Reading the interface of a minibinder for a HIT family hydrolase

The target is a diadenosine tetraphosphate (Ap4A) hydrolase, or another HIT family hydrolase, from Marinomonas fungiae: MFELDAVLERDSVWVGDFPLCQLRLINNRKAPWFILVPKCEEVEEIHHLDQEERVQLMAESCLVAETMQDIFSPDKLNVAAIGNKVRQLHLHHVARFESDECWPEPVWGKMTQEVYSEEELASILQKVTGLLADDLVTAYK

The starting design is an 81-residue minibinder: MSEELAALRARYGGGAKLLFDSPDEYIAWLRRRGFSREEAEEMAAEFVADDGDMTEEDWALIREFLKEYRELRRRERRRER

Co-folded model of the target and the binder:
Amino acid sequence: MFELDAVLERDSVWVGDFPLCQLRLINNRKAPWFILVPKCEEVEEIHHLDQEERVQLMAESCLVAETMQDIFSPDKLNVAAIGNKVRQLHLHHVARFESDECWPEPVWGKMTQEVYSEEELASILQKVTGLLADDLVTAYK
Amino acid sequence: MSEELAALRARYGGGAKLLFDSPDEYIAWLRRRGFSREEAEEMAAEFVADDGDMTEEDWALIREFLKEYRELRRRERRRER
Repeated sequence: MFELDAVLERDSVWVGDFPLCQLRLINNRKAPWFILVPKCEEVEEIHHLDQEERVQLMAESCLVAETMQDIFSPDKLNVAAIGNKVRQLHLHHVARFESDECWPEPVWGKMTQEVYSEEELASILQKVTGLLADDLVTAYK
Repeated sequence: MSEELAALRARYGGGAKLLFDSPDEYIAWLRRRGFSREEAEEMAAEFVADDGDMTEEDWALIREFLKEYRELRRRERRRER
């Protein structure tokens, strides 16, 4: 049975489910930051997924990336799996701006947290789920 | 601004503006897409915040616009190679 890691659940907000992954928003208003968590038991690395799952992961990742580009118009996207503290596979997608507090450095281990207000969360979730309505199997609200 | 981008904007009007809660958000979005401050402010002068909830038809229009916009940008990047 798939179970989301407690740290990921604590630090993010559920956005919706794709066929393979949960889509979650990292609760940090300083940078639009989403993770995809494959709903698979005991998967810690991308290569633990089978070939069809890897293809599906990349398809879902590209949908997230396109949506982030459309909404946030970032200078760059950073996409990474970094599992040194949380071993459960989660693929980060971070919108980066030349003006953000960490540019040009990666955010991991450097960007400090500032939580979203309820209004900010509602706005982002509405935009993301609205744009992904044809792709998400279930979605927030 | 490329002529193809301007034509896409004219065809869909202010479709993308439905993603934004204010003229300032829309201006910022336009600036990131290459419009000058003056151009973005002129386009935002027609901004009318939607008082009602987004309908599924509104979301479908936005998705169609963005699909065509992404395809246009992909073709432009390939020509620049």

The site spans two helical stretches of the target and the residues just beyond them. One offers acidic E66 and D70, along with Q69 and I71, and leads into S73, D75 and nearby F97. The other offers S123, Q126, K127, G130 and L131, followed by D134 in a loop. The binder meets this surface with helices 2 and 4, the end of helix 1 and the loop that follows it.

All structures and effects on binding described here are computed, not measured. Each mutant is built on and compared with the reference, meaning the best design so far, which at first is the starting design.

Mutant 1. Engineered into the reference, G15A/A16V/A28R is predicted to tighten binding greatly. None of these binder positions, two in helix 1 and one in helix 2, makes a steady target contact before or after. The gains appear elsewhere: binder L19 now rests against target L131, and binder R32 forms a salt bridge with target D75. The swaps may act indirectly, perhaps by settling the helices, but their contributions cannot be separated. This mutant becomes the reference.

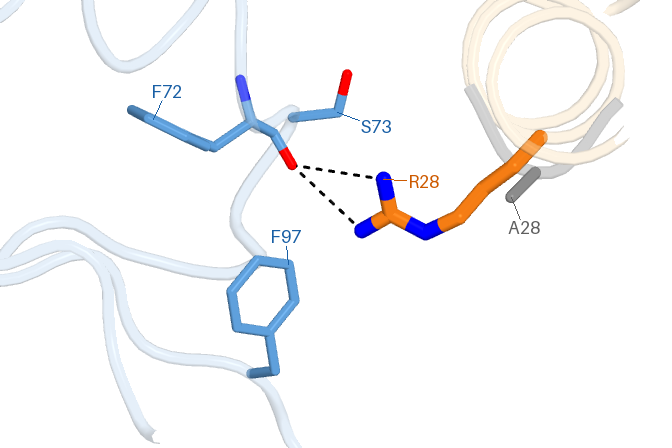
The A28R swap near target F72, S73 and F97, with the old side chain in gray, the new one in orange and target residues in blue. These views use one predicted model apiece and draw its polar contacts as dashes; some don't hold up in repeat predictions, and the text doesn't count them.

Mutant 2. According to the structural model, L19F/D21H/R74N sharply decreases binding. In the reference, binder L19 lies against target K127 and L131 and hydrogen-bonds to K127 through its backbone. Binder D21, in the loop, hydrogen-bonds to target S123 and pairs with K127, while R74 in helix 4 only grazes target E66. The mutant has no reliable bound arrangement to inspect. Losing the negative charge beside K127 is a plausible cause, as is crowding by phenylalanine. The reference stands.

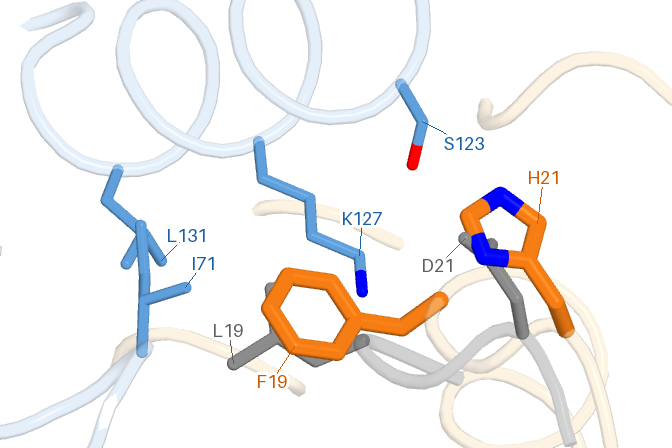
L19F and D21H, shown with target I71, S123, K127 and L131.

Mutant 3. According to the prediction, R32H makes the binder better at holding the target. In helix 2, R32 lies against target S73, hydrogen-bonds to its backbone and pairs with target D75. Histidine at first keeps only the packing. However, binder R28, one turn away, takes up all three interactions. The shorter side chain probably makes room for that arginine, so a swap that loses contacts of its own can still help the interface. R32H is carried forward.

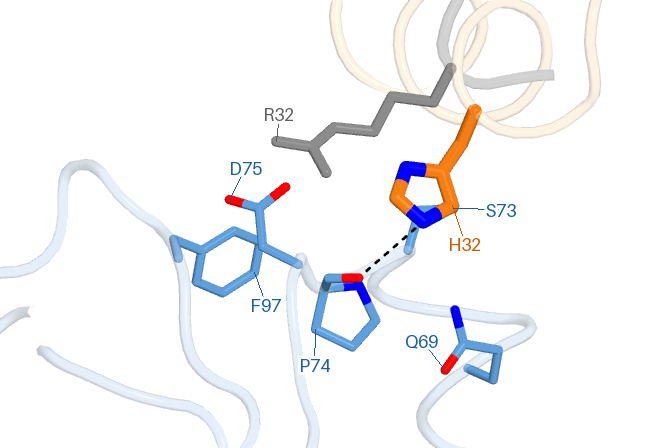
R32H, shown with target Q69, S73, P74, D75 and F97.

Mutant 4. The L19A/F20H/R70E variant should bind far less tightly than the reference. No trustworthy complex emerges, so only the old contacts can guide us. Alanine shortens the binder side chain that covers target K127 and L131, and histidine replaces a loop phenylalanine that brushes target D70, I71 and K127. In helix 4, R70 forms salt bridges with target E66 and D70, where a glutamate would probably be repelled. Any of these could contribute, and none is kept.

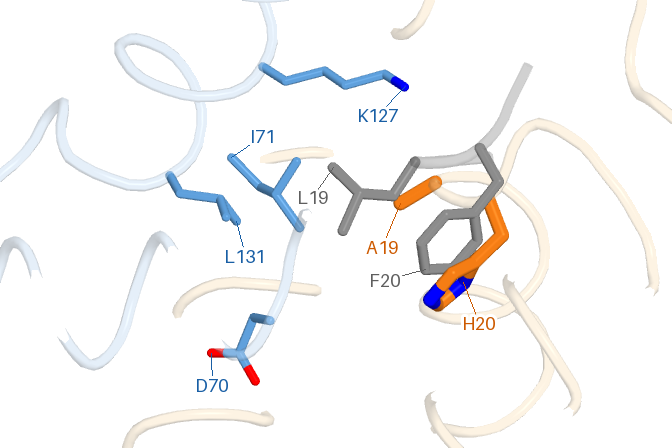
L19A and F20H, shown with target D70, I71, K127 and L131.

Mutant 5. As I read the prediction, E3P/W29F/L66F is a gain for binding. Binder position 3, early in helix 1, has no steady target contact either way. In helix 2, W29F gives up a hydrogen bond to the backbone of target D70 and leaves only light contact with D70 and S73. In helix 4, F66 sits against target D70 and L131 just as leucine does, while binder L19 loses its contact with L131. The larger ring may fill that space better, but the contacts do not explain the gain. All three swaps enter the reference.

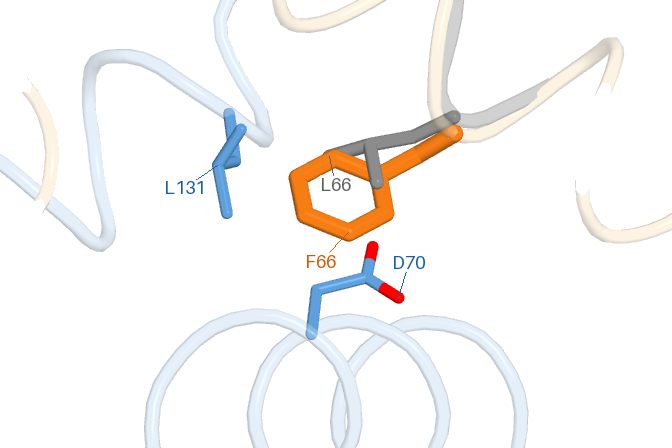
L66F, shown with target D70 and L131.

Mutant 6. With R79E, the binder likely ranks alongside the reference. This position is near the far end of helix 4, and neither residue makes a steady target contact. Even a charge reversal seems to matter little this far from the site. The reference keeps R79.

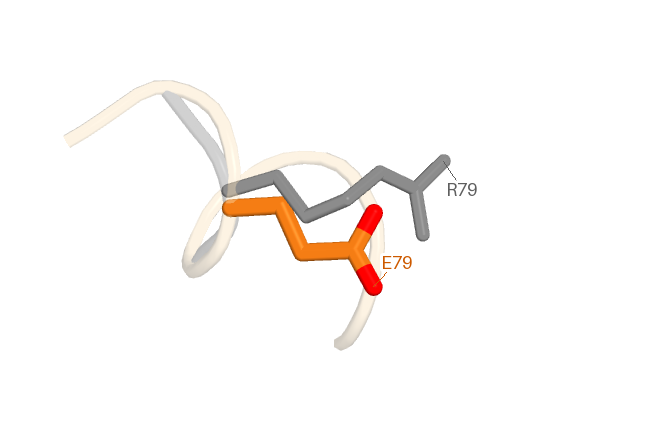
R79E, with no target residue close enough to be drawn.

Mutant 7. Introduced into the reference, R70K is predicted to loosen binding. Binder R70 forms salt bridges with both E66 and D70 of the target. Lysine still lies against E66 but pairs only with D70. Arginine's broad guanidinium group can span two carboxylates more readily than lysine's single amino group, which probably explains why charge alone is not enough. R70 stays.

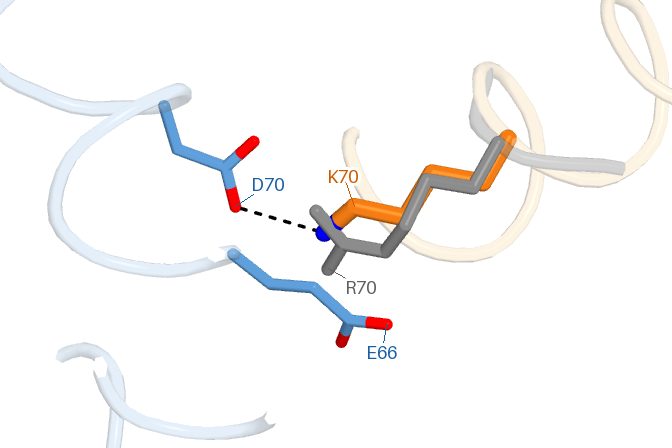
R70K, shown with target E66 and D70.

Mutant 8. In the structural model, F20K/D21L/F29L decreases binding severely. The mutant cannot be placed on the target with confidence. Binder F20 and F29 touch the target only lightly, although such rings may also support the binder's own fold. Leucine at 21 can reproduce neither the hydrogen bond to target S123 nor the salt bridge to K127, and lysine at 20 adds positive charge near K127. These are suspects only, and the swaps are dropped.

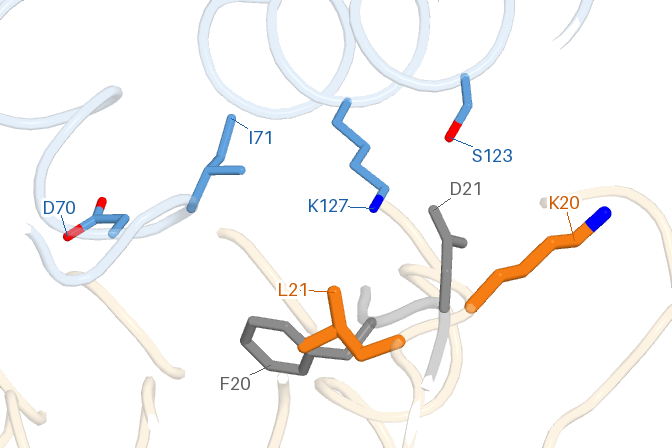
D21L and F20K laid onto the earlier design's pose, with target D70, I71, S123 and K127.

Mutant 9. By the prediction, R33E/R63P/R70H makes the binder much worse at holding the target. Three interface arginines go at once, and no dependable complex remains. In the reference, R33 in helix 2 hydrogen-bonds to target S73 and the backbone of Q69. R63 in helix 4 engages target G130, L131 and D134, and R70 spans target E66 and D70. Proline may also disrupt helix 4, since it lacks the backbone NH that a helix relies on. The reference is unchanged.

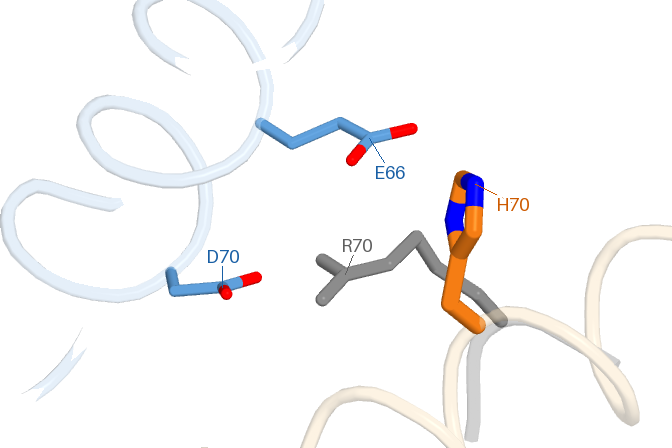
R70H laid onto the earlier design's pose, with target E66 and D70.

Mutant 10. The F20M variant should bind less tightly than the reference. In the binder's loop, F20 skims target D70, I71 and K127, whereas methionine makes no steady contact. The rigid ring may help shape the loop between L19 and D21 as well as touching the target. A light contact is evidently a poor guide to whether a residue can be spared, and F20 stays.

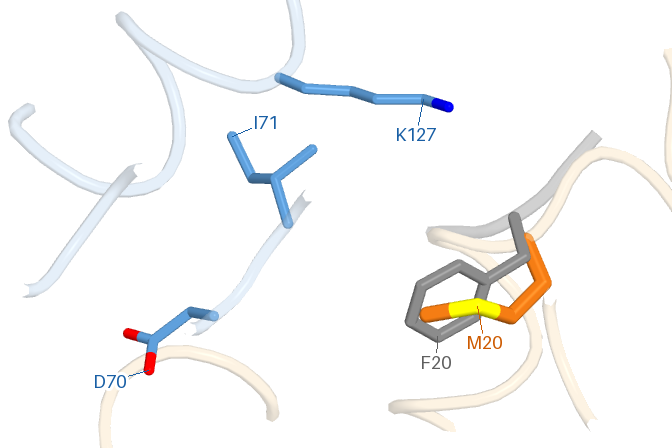
F20M, shown with target D70, I71 and K127.

Mutant 11. On my reading of the model, R63K is a loss for binding. Lysine preserves the binder's packing against target L131 and its salt bridge with D134, but loses the hydrogen bond to the backbone of G130. Arginine probably suits this helix end because it has enough donors to serve a backbone carbonyl and a carboxylate together. The swap is not kept.

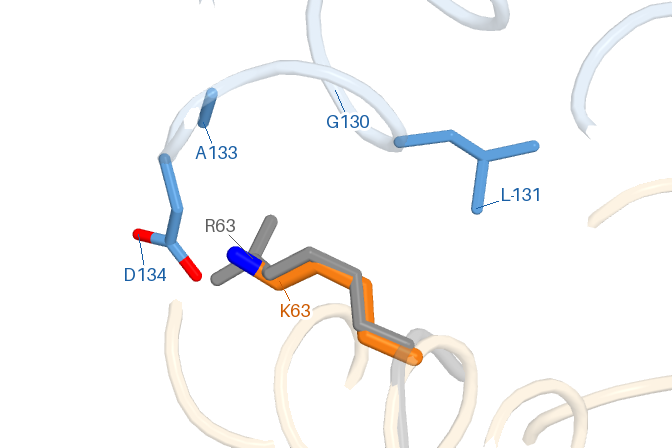
R63K, shown with target G130, L131, A133 and D134.

Mutant 12. With F29A/R33N/F66P, the binder likely ranks far below the reference. There is no credible bound structure to examine. Alanine removes a ring from helix 2, and asparagine may be too short to make R33's hydrogen bonds to target Q69 and S73. Proline takes away F66's broad surface against target D70 and L131 and may kink helix 4. The fold and the interface could both suffer, and the reference stands.

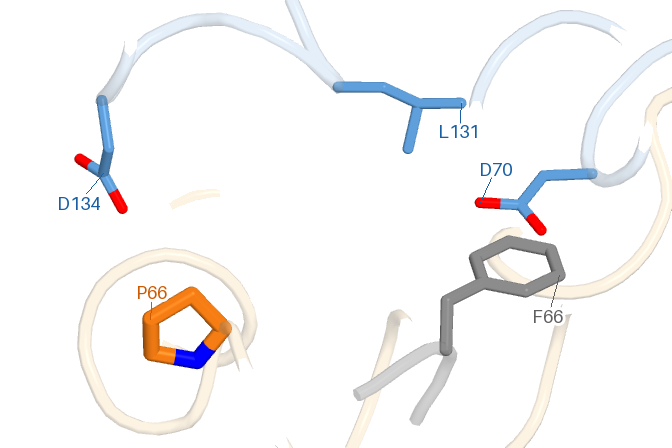
F66P laid onto the earlier design's pose, with target D70, L131 and D134.

Mutant 13. Built into the reference, R63G is expected to loosen binding greatly. Glycine loses the bonds to target G130 and D134 and hardly reaches L131. The effects spread: binder F66 also loses L131, and binder H32 trades a hydrogen bond to the backbone of target S73, present in the current reference, for one to Q69. The loss is larger than with lysine, suggesting that length and charge both help seat helix 4. Glycine's flexibility may add to the cost. R63 stays.

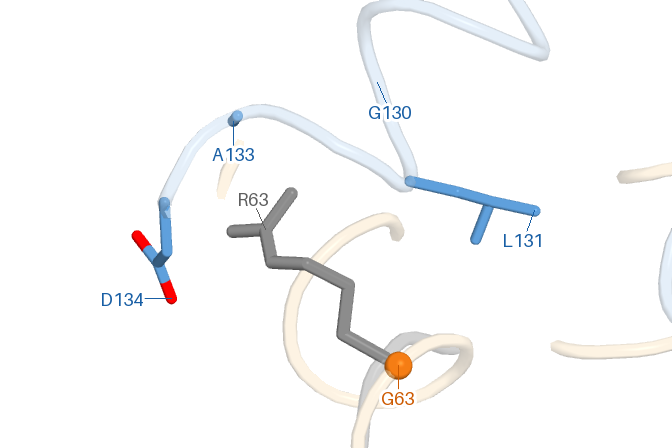
R63G, shown with target G130, L131, A133 and D134.

Mutant 14. According to the structural model, L19M/D21L/R63H strongly decreases binding. Its placement on the target is too uncertain to give new contacts. Methionine could in principle keep binder L19's backbone hydrogen bond and its packing against target K127. Leucine cannot keep D21's polar bonds to target S123 and K127, and histidine, short and mostly neutral, seems a poor stand-in for R63 opposite target D134. Blame cannot be assigned to one swap, and none is kept.

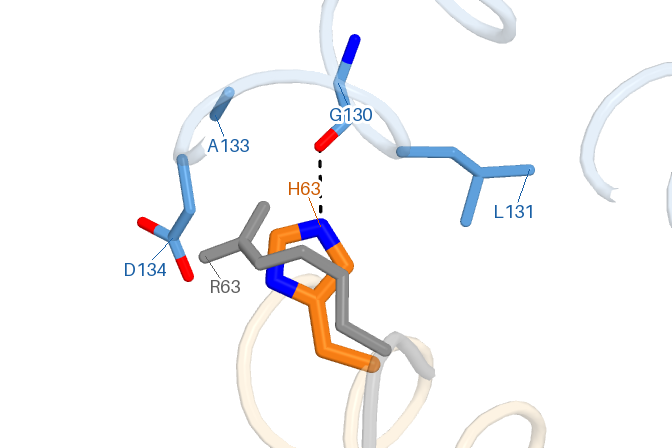
R63H, shown with target G130, L131, A133 and D134.

Mutant 15. The prediction is that E25H makes the binder worse at holding the target. In helix 2, E25 pairs with target K127 in the starting design but only grazes it in the reference. Histidine gains a hydrogen bond to the backbone of target I71, so the contacts alone do not explain the loss. Perhaps a negative charge near K127 is useful even without a close salt bridge. E25 stays.

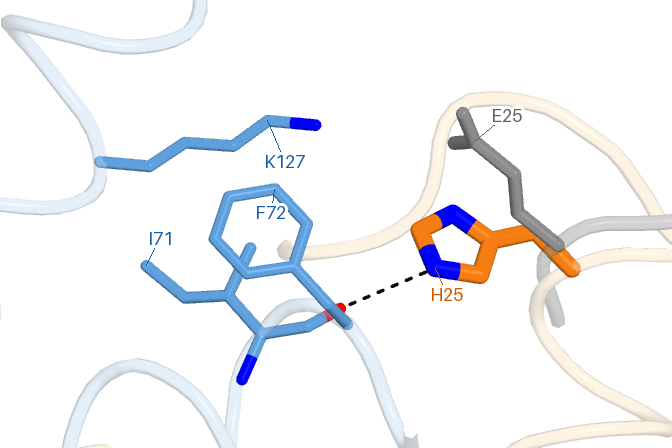
E25H, shown with target I71, F72 and K127.

Mutant 16. The F20W/H32F/R33L variant should bind much less tightly than the reference. Binder W20 sits against target I71, F32 lies against target Q69 and S73, and binder E25 regains its salt bridge with target K127. But F32 cannot make histidine's hydrogen bond to the backbone of S73, and L33 loses the bonds to Q69 and S73, leaving no steady contact. This polar patch seems to value hydrogen bonds over extra nonpolar surface, although the swaps are not separated. The reference stands.

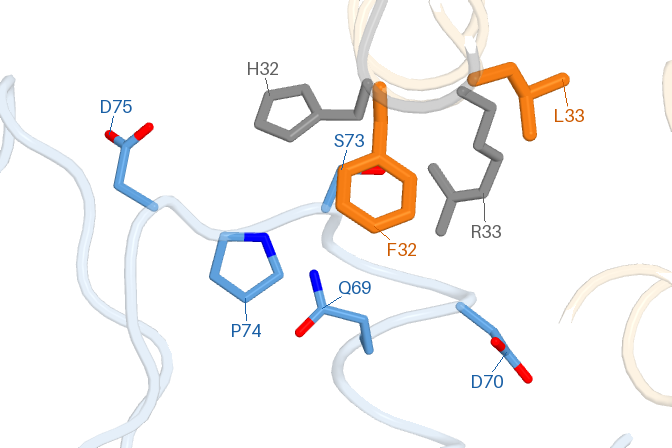
H32F and R33L, shown with target Q69, D70, S73, P74 and D75.

Mutant 17. As I see the prediction, R63E is a large loss for binding. The binder loses this position's contacts with target G130 and L131, and the salt bridge with D134 gives way to two negative charges close together. Binder R74 picks up a salt bridge with target E66, which apparently does not compensate. Repulsion is a likely contributor, in keeping with the preference for a long, positive side chain here. The swap is dropped.

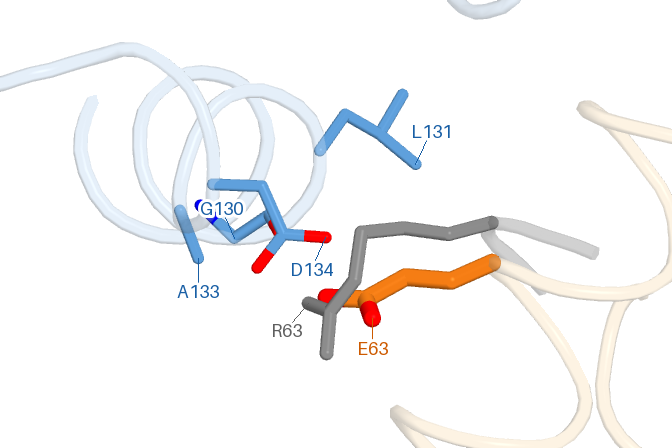
R63E, shown with target G130, L131, A133 and D134.

The best design overall is mutant 5, which carries E3P/G15A/A16V/A28R/W29F/R32H/L66F. It is predicted to bind far better than the starting design, and its interface is modelled with confidence: MSPELAALRARYGGAVKLLFDSPDEYIRFLRHRGFSREEAEEMAAEFVADDGDMTEEDWALIREFFKEYRELRRRERRRER

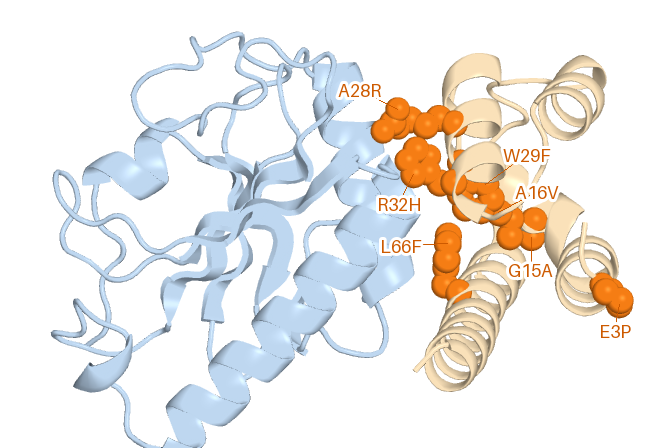
The whole final complex, with the target in pale blue, the binder in pale orange and the side chains that differ from the start as orange spheres.

For this target, the predictions most clearly favor two arginines on binder helix 4. R63 reaches target G130, L131 and D134, and R70 spans target E66 and D70. Lysine falls short at both. Large nonpolar side chains accompany them: F66 against target D70 and L131, and W59, which is never varied, across target Q126, K127, G130 and L131.

On helix 2, the predictions favor polar side chains facing target Q69, S73 and D75, with arginine at 28, the smaller histidine at 32 and arginine at 33. Around target K127, they favor keeping binder F20 and E25, along with L19 and acidic D21. The evidence for L19, D21 and R33 comes only from their contacts and from combined swaps.

The predictions argue against removing or reversing the positive charges opposite the target's acids and, less directly, against nonpolar replacements for hydrogen-bonding residues or prolines within helix 4.